The target is a PqqD family protein from Microbacteriaceae: MTRLRPASGVAVVEEGGVVYAASLPDGPIVVLDGGAAAIWVEALDGPRSTLADRVAAITDAAVGDIRADVESFVDELVRRGLLTEREPDRDRSAAARG
The binder is a nanobody, the first parent, with residues numbered sequentially along the chain: QVQLVESGGGSVQAGGSLRLSCAASGKLLRIKIMGWFRQAPGKEREGVAALSTDDGSTYYADSVKGRFTVSLDNAKNTVYLQMNSLKPEDTALYYCAADVLGSGVSLEPDLYDYWGQGTQVTVSA

Backbone model:
């Protein structure tokens, strides 16, 4: 079960439903609005395997109409170094200490 | 799903003009950059022109500057390539392409995720 997170060195600002992301120090600012912002937010909020379903739910779309675009968009975000795929639970980090 | 359909290709004599159209569709993702590319037999695909839908910025390959103009009709969600003063060297299969992520106009094909099937332009001497 693959998880997604901002890649190392990426700065992210969310303002007014728009996501602004840039790979520091020299990467261009990418502006994500509408459906693109929904994909970004949902990608960080759950496993990739359910991403298209979650985007469809919040955009009130049929998942069959958008799945290909969602998956292609995530692939491009990874290819451009804005998101990275993380292996599920391979690192056994210590639980937070009380 | 983003889809692109080109039209307007054909045969023309040198010095003539053609206007290509690219109709874009899709519900979820807004197209940020529209690009025109071409490929002649035995040659690599090359960028011709690009346009940003956000601010109308354009960029042209040196080989077409002053002869080709890219423009956008937002009402029809259609991008045009007006090709004037055509030369036999312009003979190619012309593709439109879309970048839904882009931060600026570019002629680098790797930045475009969506491609049309192409429309043939043939320019006779």
């Amino acid at each position: 079960m693959t998880r997604l997170r901002p890649a190392s060195g990426v700065a992210v600002v969310e303002e007014g439903g728009v996501v602004y992301a840039a790979s520091l120090p020299d990467g261009p600012i990418v502006v994500l609005d509408g459906g693109a912002a929904a994909i970004w937010v949902e990608a960080l909020d759950g496993p990739r395997s359910t991403l298209a379903d979650r985007v469809a739910a919040i955009t009130d779309a049929a998942v069959g109409d958008i799945r290909a675009d969602v998956e292609s968009f995530v692939d491009e975000l990874v290819r451009r170094g804005l998101l990275t795929e993380r292996e599920p639970d391979r690192d056994r980090s210590a639980a937070a200490r009380g | 799903q983003v889809q692109l359909v080109e039209s307007g290709g054909g045969s023309v004599q040198a010095g003539g003009s053609l206007r290509l159209s690219c109709a874009a569709s899709g519900k979820l993702l807004r197209i940020k950059i529209m690009g025109w590319f071409r490929q002649a037999p035995g040659k690599e695909r090359e960028g011709v022109a690009a346009l940003s839908t956000d601010d109308g910025s354009t960029y042209y390959a040196d080989s077409v500057k002053g002869r080709f103009t890219v423009s956008l009709d937002n009402a029809k969600n259609t991008v045009y390539l007006q090709m004037n003063s055509l030369k036999p060297e312009d003979t190619a299969l012309y593709y439109c392409a879309a970048d839904v992520l882009g931060s600026g106009v570019s002629l680098e094909p790797d930045l475009y995720d969506y491609w049309g099937q192409g429309t043939q332009v043939t320019v006779s001497a």
All structures and effects here were computed, the effects from modelled interfaces, and nothing was measured by experiment.

Problem: G102 sits in the binder's CDR3. Is binding to the target preserved in the G102→D mutant?

Solution: No, it's predicted to be reduced, so the parent stands. In the parent, G102 makes only slight contact with target R80. D102 might be expected to pair with that arginine, yet it settles on no lasting partner. Opposite charge nearby is apparently not enough by itself.

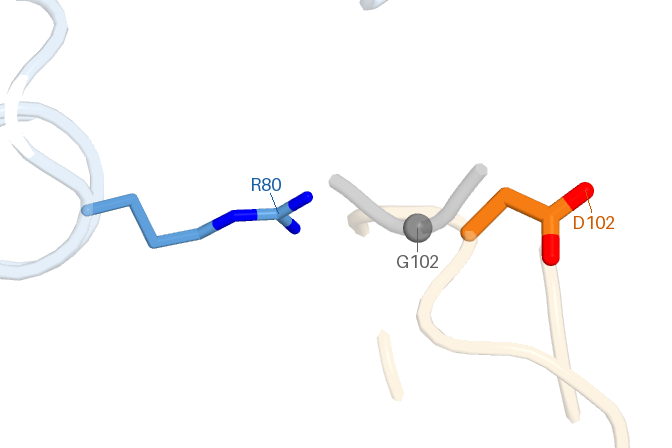
Close-up of G102→D, with the old side chain in gray, the new one in orange and target residue R80 in blue. These views use one predicted model apiece and draw its polar contacts as dashes; only those that persist from model to model count as bonds in the text.

Problem: L29 is in CDR1. Can I order L29→E without worrying about losing binding?

Solution: No, binding is predicted to drop sharply, and the parent is kept. L29 lies against target A36, D69 and F73. With E29 the model finds no placement it can trust, so there are no new contacts to read. A likely reason is that a negative charge suits neither the nonpolar A36 and F73 nor the acidic D69.

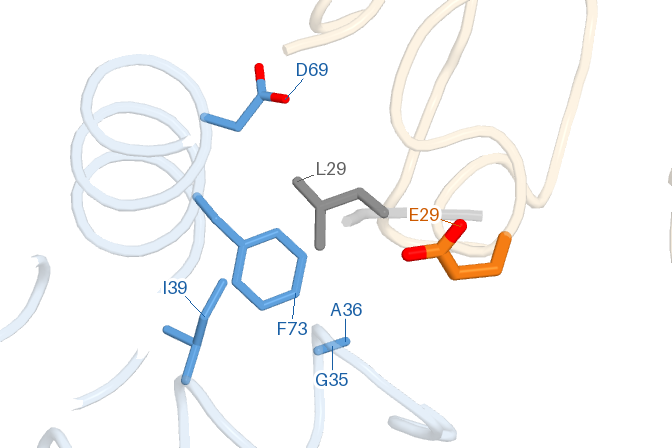
Close-up of L29→E, the mutant laid onto the parent's pose, with target residues G35, A36, I39, D69 and F73.

Problem: Take the same position again. Explain how L29→V changes binding to the target.

Solution: It is predicted to erode binding, and the parent is unchanged. V29 still reaches target F73 but loses A36 and D69. Nearby, K27 and L28 gain backbone H-bonds to target D69, while Y114 gives up its own H-bond there and Q1 loses its bond to D65. Valine is smaller than leucine, which probably leaves this contact underfilled.

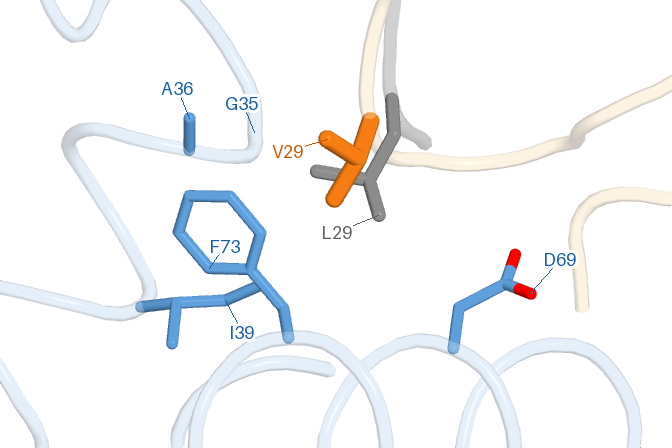
Close-up of L29→V, with target residues G35, A36, I39, D69 and F73.

Problem: Isoleucine matches leucine in size. Would L29→I likely compromise the hold of the binder on the target?

Solution: Yes, the model expects a weaker hold, and the parent stays. I29 touches target A36, F73 and now I39, but no longer D69, and Q1 loses its backbone H-bond with D65. Since the size is equal, the branched shape of isoleucine may be what fits less well.

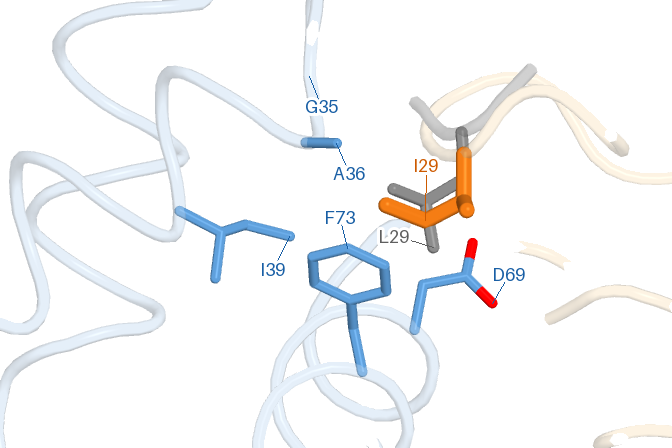
Close-up of L29→I, with target residues G35, A36, I39, D69 and F73.

Problem: Next door in CDR1 is L28. Should I expect L28→P to leave binding to the target intact, or change it?

Solution: Change it, for the worse, and by a large predicted margin; the parent remains. L28 rests on target G35, V55 and I66, and P28 loses V55. K32 swaps its H-bond to the backbone of V31 for a salt bridge with D33, and Y114 loses D69. Proline is rigid, so it may disturb the loop as well as shrink the contact.

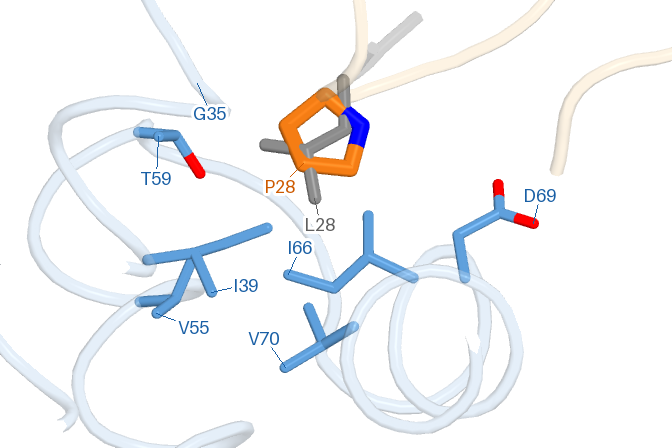
Close-up of L28→P, with target residues G35, I39, V55, T59, I66, D69 and V70.

Problem: Now to L111, in CDR3. Is binding to the target preserved in the L111→I mutant?

Solution: Yes, it's predicted to be essentially preserved, though with no gain, so the parent is retained. Residue 111 holds target R80 through a backbone H-bond, and that bond survives. S103 gains an H-bond to R80 while L101 loses touch with L77. Because the backbone does the work, the side chain probably matters little in this swap.

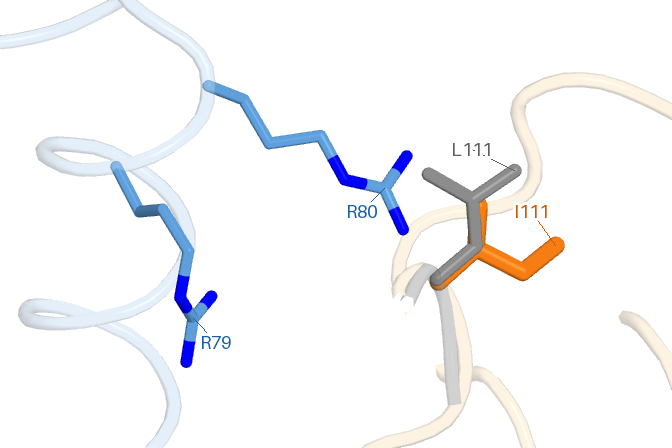
Close-up of L111→I, with target residues R79 and R80.

Problem: D113 lies near the end of CDR3. Can I order D113→G without worrying about losing binding?

Solution: Yes, binding is predicted to improve, and this mutant becomes the new parent. D113 sits against target E76, negative beside negative. G113 only grazes E76 and R79. Elsewhere K27 and L28 gain backbone H-bonds to target D69 and Q1 reaches A68, while Q1 loses D65, V2 loses D69 and L28 loses V55. Relief from the charge clash is the likeliest cause.

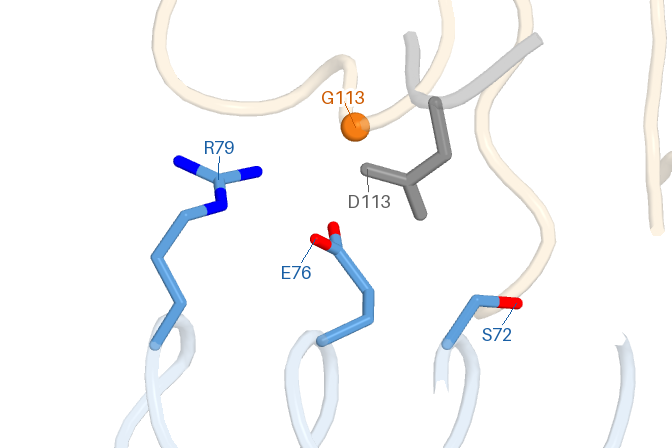
Close-up of D113→G, with target residues S72, E76 and R79.

Problem: Stay at that position. Explain how G113→E changes binding to the target.

Solution: It is predicted to erode binding, and the parent with G113 is kept. E113 forms a salt bridge with target R80, but it also presses a negative charge against E76. The backbone H-bonds from K27 and L28 to D69 disappear, although V2 regains one. The repulsion seems to cost more than the new salt bridge returns.

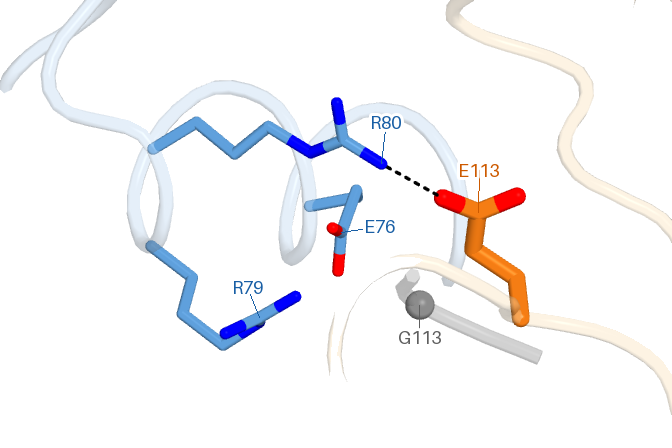
Close-up of G113→E, with target residues E76, R79 and R80.

Problem: L101 is in the middle of CDR3. Would L101→I likely compromise the hold of the binder on the target?

Solution: Unlikely; the predicted hold tightens, and this mutant is the new parent, carrying G113 and I101 together. L101 covers target V30, F73, L77 and R80; I101 keeps all four and adds E76 and L82. Y114 now touches E76, and D99 no longer sits like-charged beside it. The broader, mostly nonpolar contact probably helps.

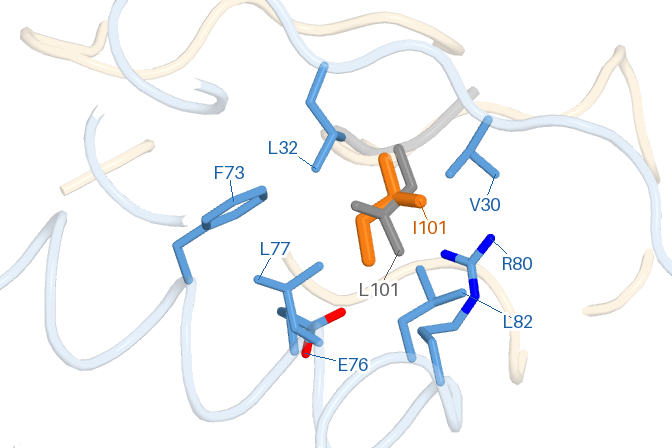
Close-up of L101→I, with target residues V30, L32, F73, E76, L77, R80 and L82.

Problem: Back to 111 with something larger. Should I expect L111→F to leave binding to the target intact, or change it?

Solution: Change it, for the worse, according to the prediction; the parent holds. F111 keeps the backbone H-bond to target R80 and even adds one to R79. But D99 is again close to E76, and Q1 loses A68. The bulky aromatic ring may be more than this spot accommodates.

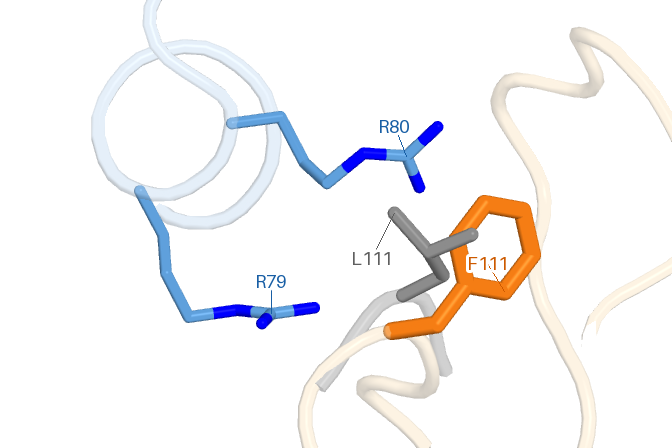
Close-up of L111→F, with target residues R79 and R80.

Problem: Try a polar residue in CDR1. Is binding to the target preserved in the L28→N mutant?

Solution: No, it's predicted to be reduced, and the parent stays. N28 gains H-bonds to the backbone of target D65 and to D69, yet loses the contacts with G35 and I39. L29 also lets go of A36, and I101 of L82. The new polar bonds apparently don't repay the lost nonpolar contact.

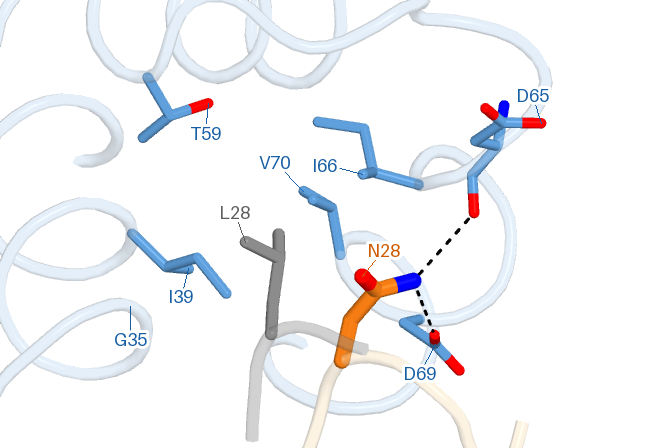
Close-up of L28→N, with target residues G35, I39, T59, D65, I66, D69 and V70.

Problem: K32 closes the CDR1 contact. Can I order K32→Y without worrying about losing binding?

Solution: No, the predicted drop is large, and the parent is kept. On paper Y32 looks good: it keeps the side-chain H-bond to the backbone of target V31 and adds one to D33. Only Y114's touch on E76 is lost. Losing a positive charge close to the acidic D33 may matter, but the contacts don't account for so big a fall.

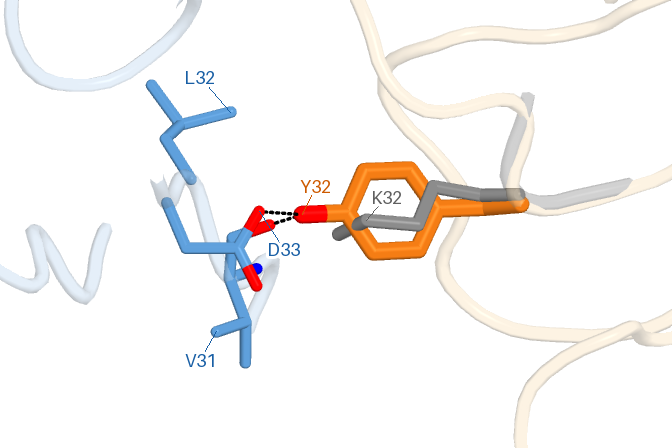
Close-up of K32→Y, with target residues V31, L32 and D33.

Problem: R30 is another basic residue in CDR1. Explain how R30→K changes binding to the target.

Solution: It is predicted to erode binding, so the parent carries on. R30 makes a salt bridge with target D33; K30 has the same charge but finds no lasting partner. Arginine's larger, more versatile head group is probably what secures the bridge.

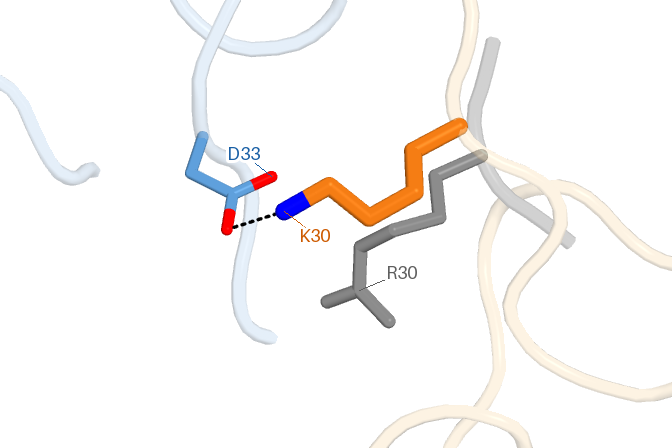
Close-up of R30→K, with target residue D33.

Problem: What of putting the original aspartate back, now that I101 is present? Would G113→D likely compromise the hold of the binder on the target?

Solution: Yes, the prediction is a weaker hold, and the parent keeps G113. D113 is once more pressed against target E76, like charge to like. Y114 gains an H-bond to D69, but Q1 and L28 lose their backbone H-bonds to that residue. Repulsion again offers the simplest explanation.

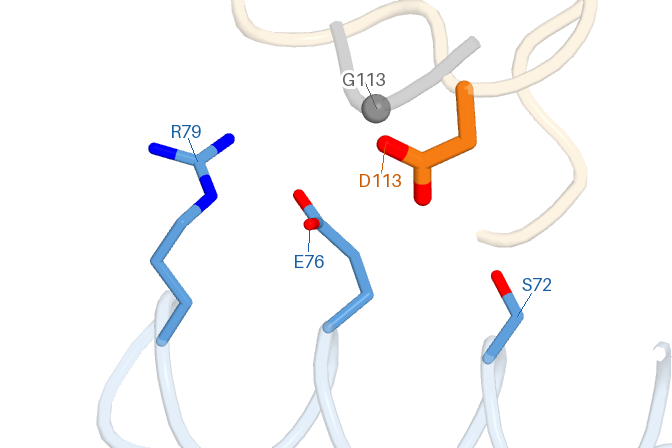
Close-up of G113→D, with target residues S72, E76 and R79.

Problem: Position 111 once more, now polar. Should I expect L111→Q to leave binding to the target intact, or change it?

Solution: Leave it about intact, by prediction, and with no gain the parent stays. Q111 keeps the backbone H-bond to target R80 but loses the side-chain contact with it, while L28 picks up T59. Again the backbone bond seems to be what counts.

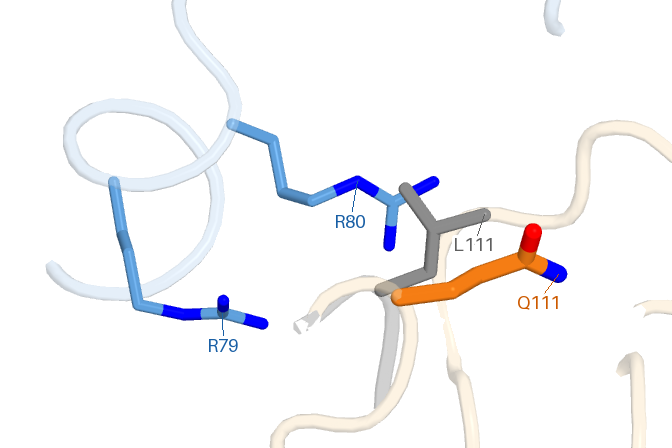
Close-up of L111→Q, with target residues R79 and R80.

Problem: S103, in CDR3, touches target P28. Is binding to the target preserved in the S103→L mutant?

Solution: No, it's predicted to be reduced, and the parent stands. L103 touches more of the target, adding V30 and R80 to P28. Meanwhile L28 loses its contacts with D69, and I101 loses L82. More local contact may have come at the expense of neighbors, though gains elsewhere, such as Y114's H-bond to D69, leave the reason uncertain.

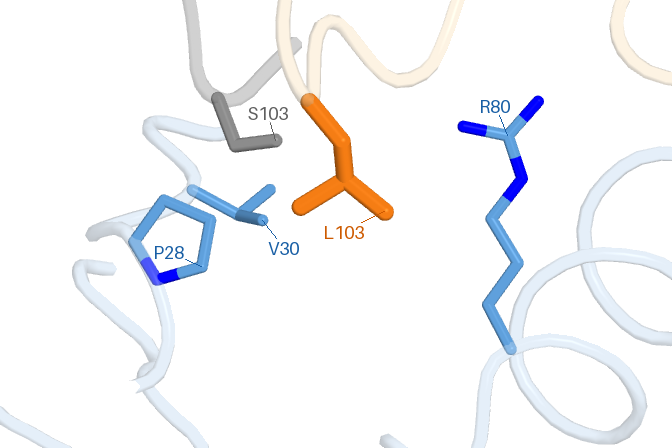
Close-up of S103→L, with target residues P28, V30 and R80.

Problem: Y112 is also in CDR3. Can I order Y112→E without worrying about losing binding?

Solution: No, binding is predicted to fall steeply, and the parent is kept. Y112 only brushes target R79, whereas E112 lies against it. The damage shows farther away, where Q1 and L28 lose their backbone H-bonds to D69. The contacts don't explain why the loss is so large.

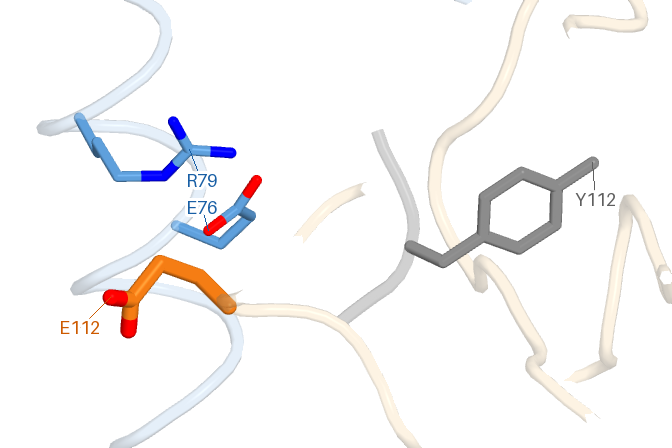
Close-up of Y112→E, the parent laid onto the mutant's pose, with target residues E76 and R79.

The best design is therefore the parent carrying D113→G/L101→I, predicted to bind far better than the starting nanobody: QVQLVESGGGSVQAGGSLRLSCAASGKLLRIKIMGWFRQAPGKEREGVAALSTDDGSTYYADSVKGRFTVSLDNAKNTVYLQMNSLKPEDTALYYCAADVIGSGVSLEPDLYGYWGQGTQVTVSA

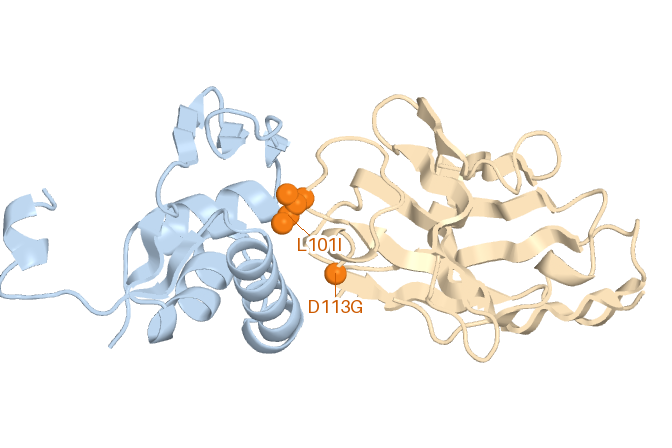
The whole final complex, with the target in pale blue, the binder in pale orange and the side chains that differ from the start as orange spheres.

What does this target want from a binder? The predictions favor a nonpolar CDR1 tip: leucine at 28, over G35, I39 and I66, and leucine at 29, against A36 and F73, where even close relatives do worse. Beside it, they favor arginine at 30 for D33, and lysine over tyrosine at 32. In CDR3, isoleucine at 101 is preferred for the patch around V30, F73, L77 and L82. Position 111 works mainly through its backbone and tolerates leucine, isoleucine or glutamine, but not phenylalanine. Keep glycine at 113, since both acids tried there sit against E76 and do worse. Glycine at 102, serine at 103 and tyrosine at 112 each beat the one alternative tried, for reasons less clear. Above all, avoid placing negative charge near E76, and don't assume that an added contact means a better binder.